# Side-chain replacements in an antibody Fv against ThiS

The starting design was an antibody Fv modelled against the thiamine biosynthesis protein ThiS from Bacillales.

Target sequence: MELRINGQPVTVPDTIVTIDDLIHHFKLNQRMIIVEQNRNILIKENHQKTTVQNGDHIELVQFVGGG

Starting design: VH: EVTLKESGPALVKPTQTLTLTCTFSGFSLSTDIVAVGWIRQPPGKALEWLANIDNEDDKLYNPSLKNRLTISKDTSKNQVVLTMTNMDPVDTATYYCARLDDPAYDVWGQGTMVTVSS VL: DIQMTQSPSSLSASVGDRVTITCLASEDIRQILAWYQQKPGKAPKLLIYAAKYLESGVPSRFSGSGSGTDYTLTISSLQPEDFATYYCQQLSSTPYTFGGGTKVEIK

A model of the two together, with the target as the first chain:
Amino acid sequence: MELRINGQPVTVPDTIVTIDDLIHHFKLNQRMIIVEQNRNILIKENHQKTTVQNGDHIELVQFVGGG
Amino acid sequence: EVTLKESGPALVKPTQTLTLTCTFSGFSLSTDIVAVGWIRQPPGKALEWLANIDNEDDKLYNPSLKNRLTISKDTSKNQVVLTMTNMDPVDTATYYCARLDDPAYDVWGQGTMVTVSS
Amino acid sequence: DIQMTQSPSSLSASVGDRVTITCLASEDIRQILAWYQQKPGKAPKLLIYAAKYLESGVPSRFSGSGSGTDYTLTISSLQPEDFATYYCQQLSSTPYTFGGGTKVEIK
């Protein structure tokens, strides 16, 4: 699956289904993170409900400066 | 129930170092994906963000105050500590600690008034 | 630093009025914006997070909207307990700046 993440083209495994899966894939699941999918901000409770689609534009914004 | 409470001196002399402690309950900075921040409010004025510390011990500071601020946590005591050096009368304010979760400060302490005066 | 320009700085309105408060960010904040209510002598209370989501326990007469640089808090039918000062805050980038506040007075 091909995505655009933080402005860069990225290939991720097709086993990635949800935004939460994507967060775990990048090992961000212990970080405070803000997700924007196709210019829509996603609150934390929606991360497990929202699917990732091929060609999605995703911003992964770490809320605290450690990353 | 989530609570936070600020403690520290009510009066500080110019040039002294202020140490404030935030004691919280109902969440954990070791197991929950949250942060605790400090915000101040001079009398009759707007809120000013000071610093944050998160569950991973990552720290953020207001760059205008960075050389004066140190934030730390003791997760075993459910405490966050803010140290601010070289206090000045313009630093007179109510100081709040608050929990940061899901891009907002969702729970605030009651605040502690700190007066900086000779 | 991202500047948050909040307007109006104060307003007076009657019970039942629709009240609109705006915040303009100096650059795109991607809806990473919170609204707080503060009553005299009290800590701020979160109303809206992520520009449009209502915090649990907050009355449904409060709503938030906006994108990019332009954000709005709306009180659909002002109540006497809504006398307070309202602040926006961006949390897109440090320092996490607040607006200057809007004081709402009930006529």
């Amino acid at each position: 699956m091909e995505l655009r993440i933080n402005g860069q083209p990225v290939t991720v495994p097709d086993t990635i289904v949800t935004i939460d899966d994507l967060i775990h894939h990048f090992k961000l699941n212990q970080r405070m993170i803000i997700v924007e999918q196709n210019r829509n901000i996603l609150i934390k409770e929606n991360h497990q409900k929202t699917t990732v689609q091929n060609g999605d534009h995703i911003e992964l914004v770490q809320f605290v400066g450690g990353g | 129930e989530v609570t936070l409470k600020e403690s520290g001196p009510a009066l500080v002399k110019p040039t002294q170092t202020l140490t404030l402690t935030c004691t919280f309950s109902g969440f954990s900075l070791s197991t929950d994906i949250v942060a605790v921040g400090w915000i101040r409010q001079p009398p009759g004025k707007a809120l000013e963000w000071l610093a944050n510390i998160d569950n991973e011990d990552d720290k953020l500071y207001n760059p205008s105050l960075k050389n004066r601020l140190t934030i730390s946590k003791d997760t075993s005591k459910n405490q966050v500590v803010l140290t601010m050096t070289n206090m000045d009368p313009v630093d007179t304010a109510t100081y709040y600690c608050a929990r940061l979760d899901d891009p907002a400060y969702d729970v605030w302490g009651q605040g502690t008034m700190v007066t900086v005066s000779s | 630093d991202i500047q948050m320009t909040q307007s109006p700085s104060s307003l007076s309105a009657s019970v039942g009025d629709r009240v609109t408060i705006t915040c303009l960010a100096s650059e795109d904040i991607r809806q990473i914006l919170a609204w707080y209510q503060q009553k005299p002598g009290k800590a701020p209370k979160l109303l809206i997070y992520a520009a449009k989501y209502l915090e649990s326990g907050v009355p449904s007469r409060f709503s938030g909207s906006g994108s990019g640089t332009d954000y709005t808090l709306t009180i659909s039918s002002l109540q006497p307990e809504d006398f307070a000062t309202y602040y926006c805050q961006q949390l897109s980038s440090t320092p996490y700046t607040f607006g200057g506040g809007t004081k709402v007075e009930i006529k």

Residues are numbered sequentially along each chain. Heavy-chain L100 and P103, both in CDR-H3, together covered a hydrophobic patch formed by target M32, I34 and F63. CDR-H2 lay against target Q30, R31 and the tail around V64, while the light chain reached I34, I41 and I43. Salt bridges joined heavy-chain D58 to target R31, heavy-chain D101 to target K44, and light-chain R30 to target E59.

Each step was compared with its parent, the best design up to that point. All structures and effects on binding come from computation, not from experiment.

## 1. Heavy-chain D102→W / light-chain Y96→I

This pair left predicted binding about the same and was not kept. In CDR-H3, W102 gave up a hydrogen bond to the target K44 backbone and spread over target M32–I34 and V61–F63. In CDR-L3, I96 touched target F63 but lacked tyrosine's bond to its backbone. The added packing may have merely offset the lost hydrogen bonds.

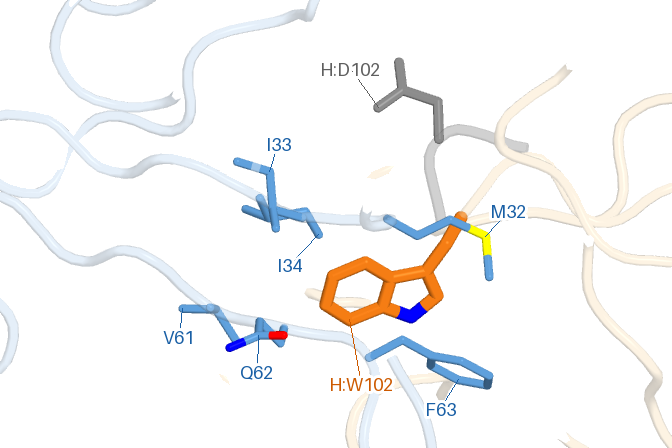
Heavy-chain D102→W near target M32, I34 and F63, with the old binder laid onto the new pose (old side chain gray, new orange, target residues blue). These views use one predicted model apiece and draw its polar contacts as dashes; only those that persist from model to model count as bonds in the text.

## 2. Light-chain Q31→M / I32→Y

These CDR-L1 replacements were predicted to weaken binding and were dropped. M31 stayed on target I41, while Y32 reached beyond target I34 to I41 and V61 and hydrogen-bonded to E36. Light-chain R30 lost its salt bridge to target E59, although the contacts alone do not explain the outcome.

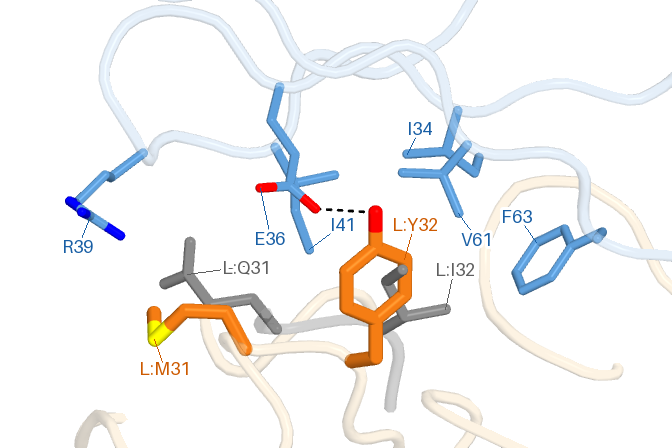
Light-chain Q31→M / I32→Y beside target I34, E36, I41 and V61.

## 3. Heavy-chain D54→M / L60→F

The two CDR-H2 replacements were predicted to be harmless but no help, so the parent stayed. Position 54 moved from target V64 to M32 and F63, and F60 also reached F63. Light-chain Y96 lost its hydrogen bond to the target F63 backbone, perhaps cancelling the extra hydrophobic contact.

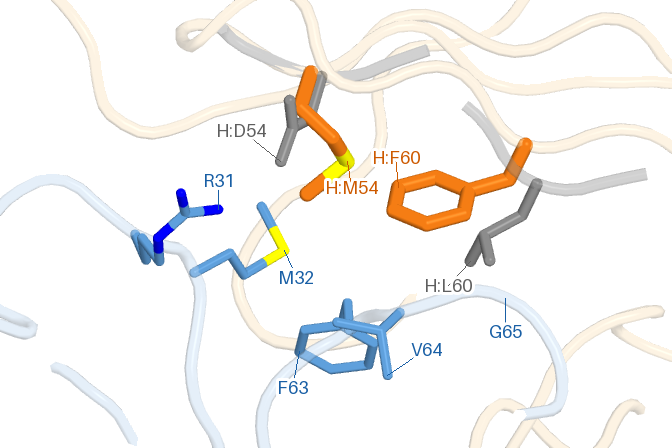
Heavy-chain D54→M / L60→F with target M32, F63, V64 and G65.

## 4. Heavy-chain N55→F / E56→N / D101→Y

The result was a predicted loss, and the variant was discarded. In CDR-H2, N56 took over the hydrogen bond that N55 had made to the target Q30 backbone. Y101 exchanged the salt bridge with target K44 for packing and a hydrogen bond through its own backbone. Heavy-chain I33 also came away from target Q30 and R31. No single replacement could be blamed.

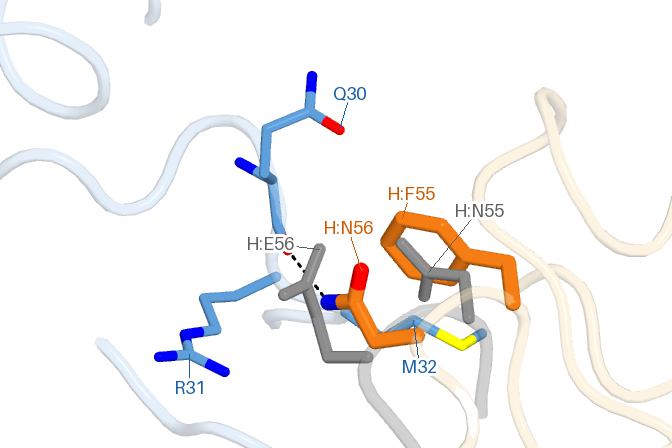
Heavy-chain N55→F / E56→N next to target Q30, R31 and M32.

## 5. Heavy-chain D54→F / light-chain Y49→F

This combination was predicted to strengthen binding and became the parent. Where D54 had touched target V64, F54 lay against target M32 and F63, nonpolar partners suited to an aromatic ring. Framework F49 stayed on target I43, and heavy-chain D102 gained contact with target I43 and K44. F54 is the likelier contributor, though neither replacement was tested alone.

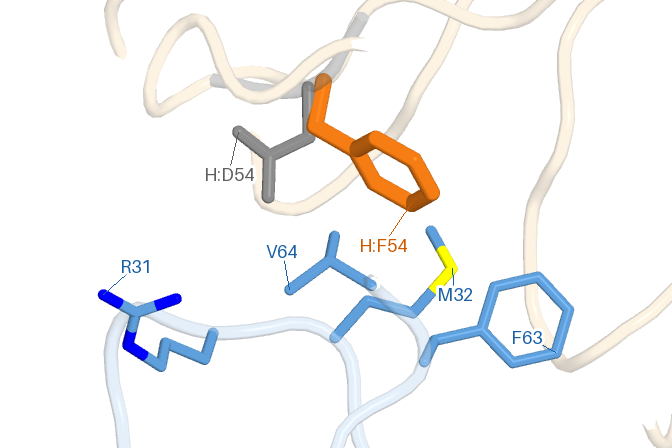
Heavy-chain D54→F among target R31, M32, F63 and V64.

## 6. Heavy-chain E56→L / light-chain I32→E

A large predicted loss ruled this pair out. The variant could not be placed reliably on the target. In the parent, E56 formed a salt bridge with target R31 and light-chain I32 rested on target I34. Removing a charge pair while setting a carboxylate against a hydrophobic residue was plausibly costly.

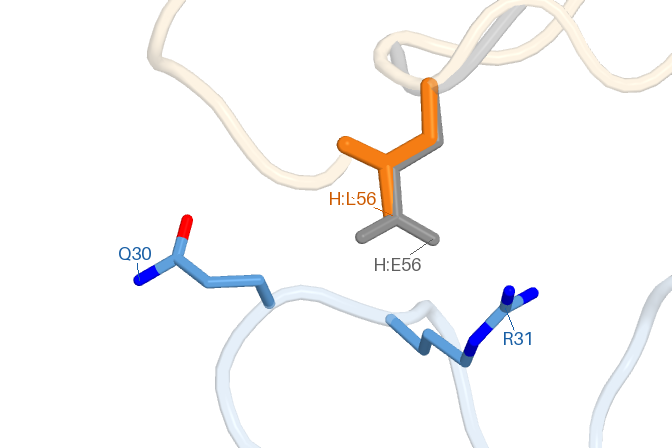
Heavy-chain E56→L near target Q30 and R31, with the variant laid onto the parent's pose.

## 7. Heavy-chain V34→L / light-chain R30→A / I32→T

Predicted binding was essentially unchanged, and the parent was retained. Heavy-chain position 34 only grazed the target with either residue, and light-chain T32 preserved the contact with target I34. A30 gave up the salt bridge to target E59, which suggests that this pairing was dispensable.

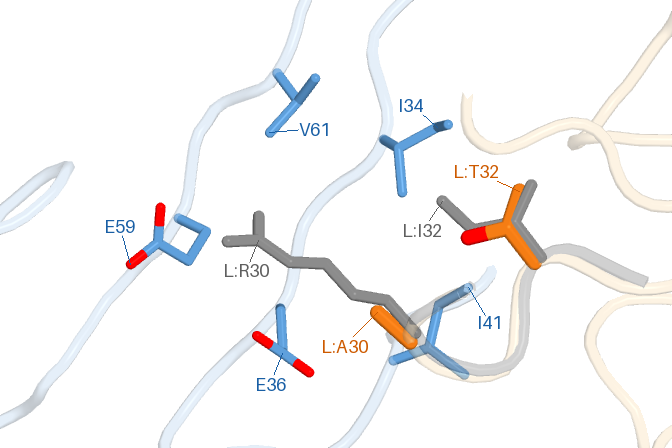
Light-chain R30→A / I32→T with target I34, E36, I41 and E59.

## 8. Heavy-chain F54→E / E56→M / L60→D

These CDR-H2 changes were predicted to be harmful and were not adopted. E54 still touched target M32 but no longer F63, and M56 could not form the salt bridge to target R31. D60 gained a hydrogen bond to the target G65 backbone, apparently too little to compensate for those losses and for added charge beside a nonpolar patch.

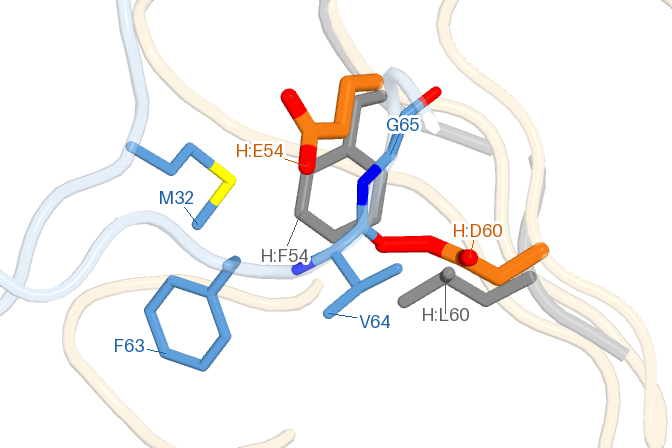
Heavy-chain F54→E / L60→D beside target M32, F63, V64 and G65.

## 9. Heavy-chain I33→W / F54→W / light-chain R30→Y

The set was predicted to weaken binding greatly and was rejected. No dependable model of the complex emerged. In the parent, heavy-chain I33 in CDR-H1 fitted against target Q30–M32, F54 also met M32, and R30 paired with target E59. Two tryptophans may have overcrowded the space around target M32.

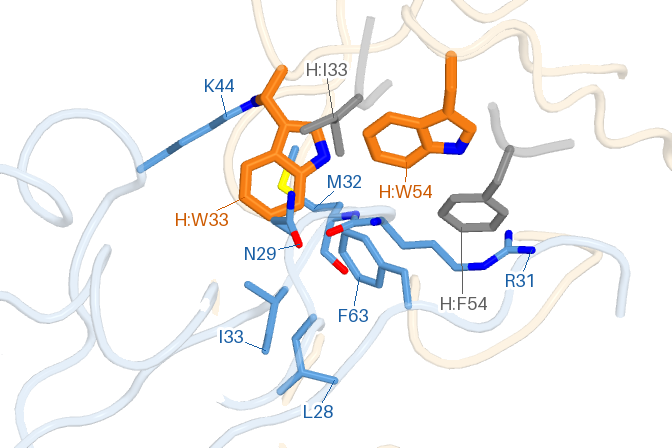
Heavy-chain I33→W / F54→W with target R31, M32, K44 and F63.

## 10. Light-chain A50→R / Y96→M

This step gave a predicted gain, and both replacements were carried forward. In CDR-L2, the longer R50 touched target I34 as well as I41, without forming a salt bridge, and light-chain Y53 also gained contact with I41. M96 stayed against target F63 but lost tyrosine's hydrogen bond to its backbone. Better packing may explain the gain, but the credit could not be divided.

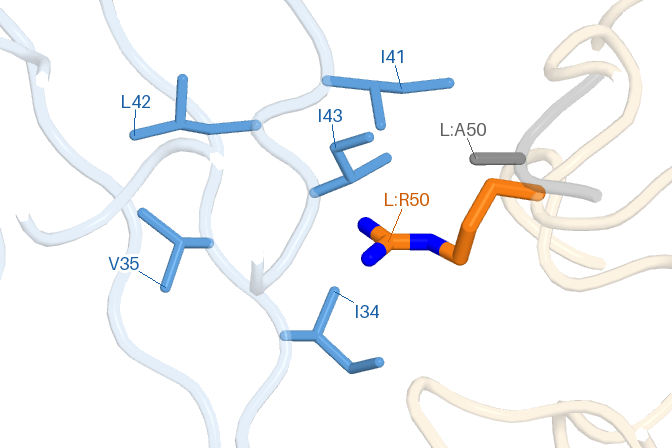
Light-chain A50→R near target I34, I41 and I43.

## 11. Heavy-chain F54→D / light-chain R50→A

Restoring these two starting residues was predicted to weaken binding, so the parent stood. D54 left target M32 and F63 for V64, A50 fell short of target I34, and heavy-chain E56 lost its salt bridge to target R31. At least one of F54 and R50 therefore appeared to be contributing.

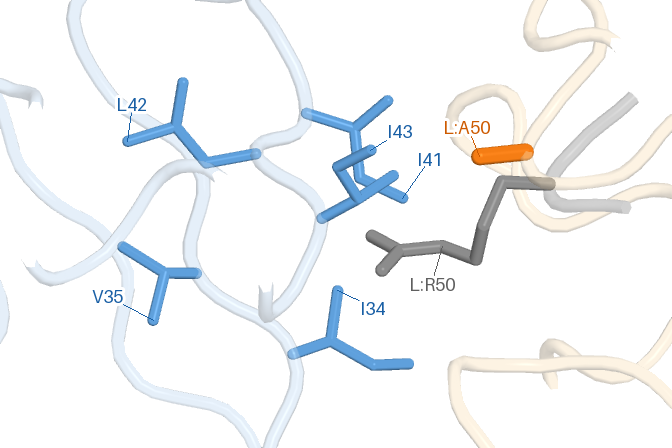
Light-chain R50→A facing target I34, I41 and I43.

## 12. Light-chain I32→F / Y53→F

The two phenylalanines were predicted to be neutral and were not retained. F32 added target F63 to its contact with I34. F53 remained on target I41 and I43 but lacked the hydroxyl that had bonded to the I41 backbone. Losses elsewhere, including heavy-chain L100's contact with target M32, may also have balanced the new packing.

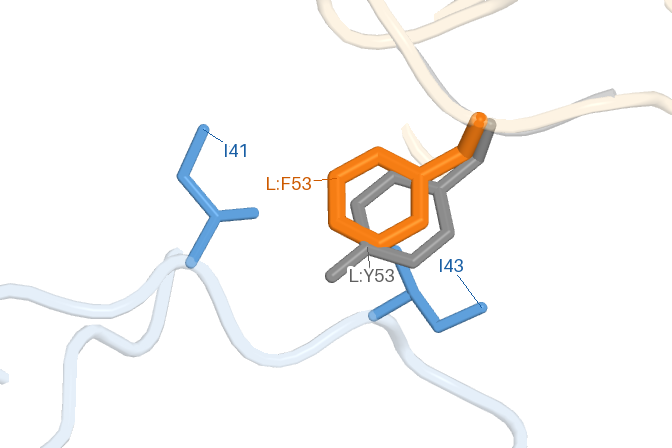
Light-chain Y53→F against target I41 and I43.

## 13. Heavy-chain L60→Y / L100→T

This pair brought a predicted loss and was set aside. Y60 lay more fully on target V64 and G65, but the short, polar T100 lost target F63 and scarcely reached M32. Heavy-chain D101 also lost its salt bridge to target K44. Extra contact with the tail apparently did not make up for thinner packing on the hydrophobic patch.

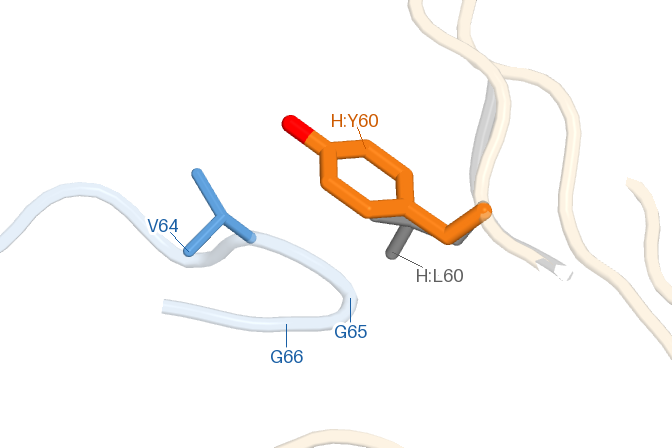
Heavy-chain L60→Y along target V64, G65 and G66.

## 14. Heavy-chain D101→Y / P103→Y / light-chain R50→A

Together these were predicted to be helpful, and the variant became the parent. P103 had touched only target I34 and F63. Y103 kept both, extended across target I41, L42 and I43, and hydrogen-bonded to the backbone of V35 and L42. Y101 leaned on target K44 without a salt bridge, and A50 withdrew from target I34.

Y101 and A50 had each been part of a predicted loss, in steps 4 and 11. Y103 is thus the probable source of the gain, with its ring covering nonpolar side chains and its hydroxyl available to the backbone.

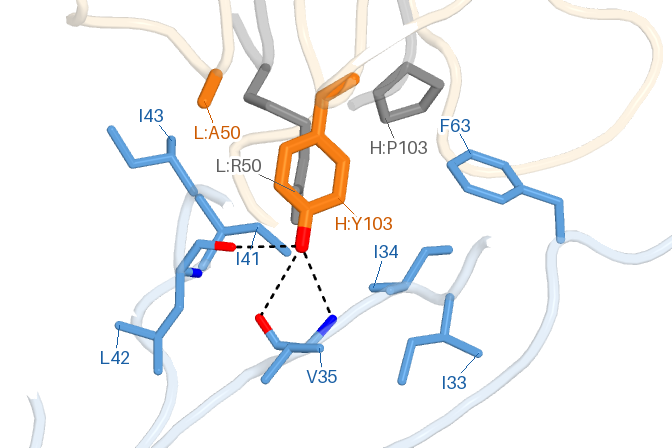
Heavy-chain P103→Y / light-chain R50→A with target I34, V35, I41, L42, I43 and F63.

## 15. Heavy-chain D102→E / light-chain F49→L

These replacements were predicted to be harmful and were dropped. E102 reproduced aspartate's contacts with target I43 and K44, whereas L49 only brushed I43. Losing the ring against I43 is the more visible explanation, although the longer, more flexible glutamate may have carried its own cost.

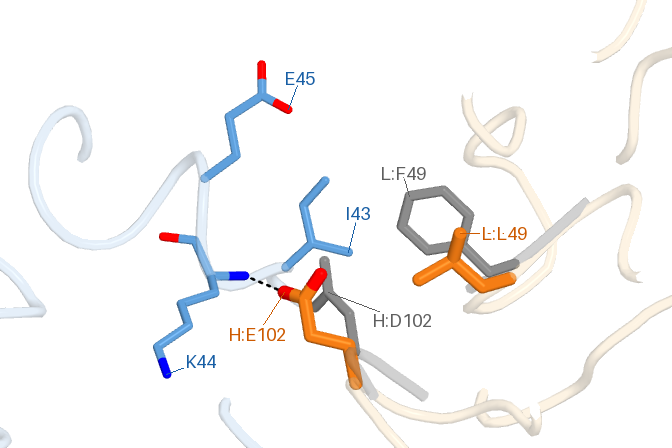
Heavy-chain D102→E / light-chain F49→L beside target I43, K44 and E45.

## 16. Heavy-chain L60→F / L100→R / light-chain L91→I

The predicted loss was large, and the parent was kept. R100 still touched target M32, but brought a charge to the hydrophobic patch. I91 in CDR-L3 lost leucine's marginal contact with target F63. F60 moved onto target F63 and G66, while heavy-chain F54 and Y103 and light-chain M96 all lost F63. This disruption probably outweighed new hydrogen bonds between light-chain T94 and target G65.

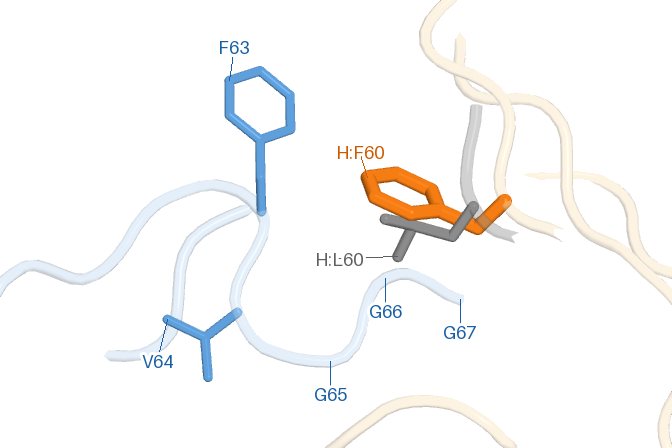
Heavy-chain L60→F alongside target residues F63 to G67.

## 17. Heavy-chain Y103→I / light-chain T94→S

The pair was predicted to weaken binding and was not adopted. I103 only skimmed target I41, L42 and F63 and made neither of tyrosine's hydrogen bonds. In CDR-L3, S94 lost threonine's contact with target G65 and its bond to the G66 backbone. The result fitted an important role for Y103 without isolating it.

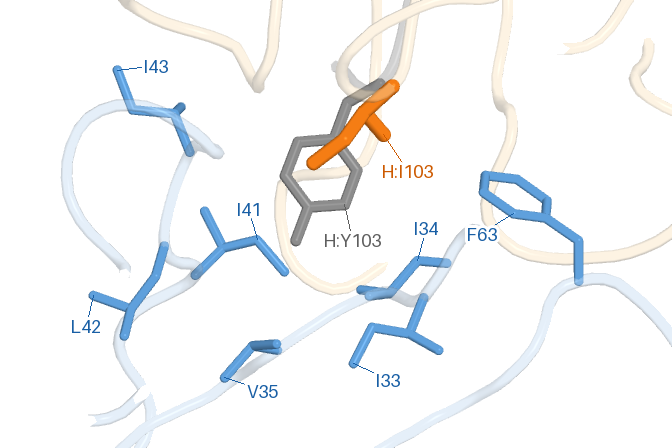
Heavy-chain Y103→I among target I34, V35, I41, L42 and F63.

## The final design and what ThiS favors

The best design came from step 14 and showed a large predicted gain over the start. It carried heavy-chain D54→F / D101→Y / P103→Y and light-chain Y49→F / Y96→M.

Final design: VH: EVTLKESGPALVKPTQTLTLTCTFSGFSLSTDIVAVGWIRQPPGKALEWLANIFNEDDKLYNPSLKNRLTISKDTSKNQVVLTMTNMDPVDTATYYCARLYDYAYDVWGQGTMVTVSS VL: DIQMTQSPSSLSASVGDRVTITCLASEDIRQILAWYQQKPGKAPKLLIFAAKYLESGVPSRFSGSGSGTDYTLTISSLQPEDFATYYCQQLSSTPMTFGGGTKVEIK

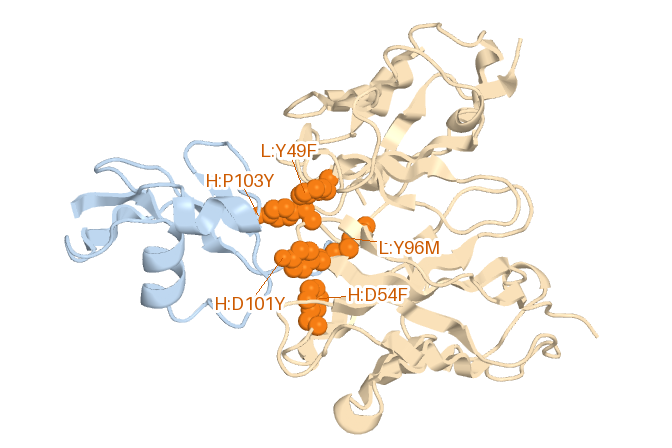
The whole final complex, with the target pale blue, the binder pale orange and side chains that differ from the start as orange spheres.

The predictions favor a binder that covers the hydrophobic surface of target M32, I34, I41, I43 and F63. On the heavy chain, this means tyrosine at 103 for both packing and hydrogen bonds to the target backbone, phenylalanine at 54 against target M32 and F63, and aliphatic residues at 33 and 100. On the light chain, it means aromatic rings at 49 and 53 over target I43, an uncharged residue at 32, and a side chain such as methionine at 96 against target F63.

The favored design also kept polar contacts around this surface: heavy-chain D58 with target R31, heavy-chain N55 and D102 with the backbone of target Q30 and K44 respectively, and light-chain T94 with the backbone of target G66. Salt bridges to target K44 and E59 appeared optional.

Although every variant combined replacements, the predictions argue against charged residues at heavy-chain 54 or 100 or light-chain 32, paired tryptophans at heavy-chain 33 and 54, and smaller side chains at heavy-chain 100 or 103 or light-chain 49. No variant with an aromatic ring at heavy-chain 60, beside the target's tail, gave a predicted gain.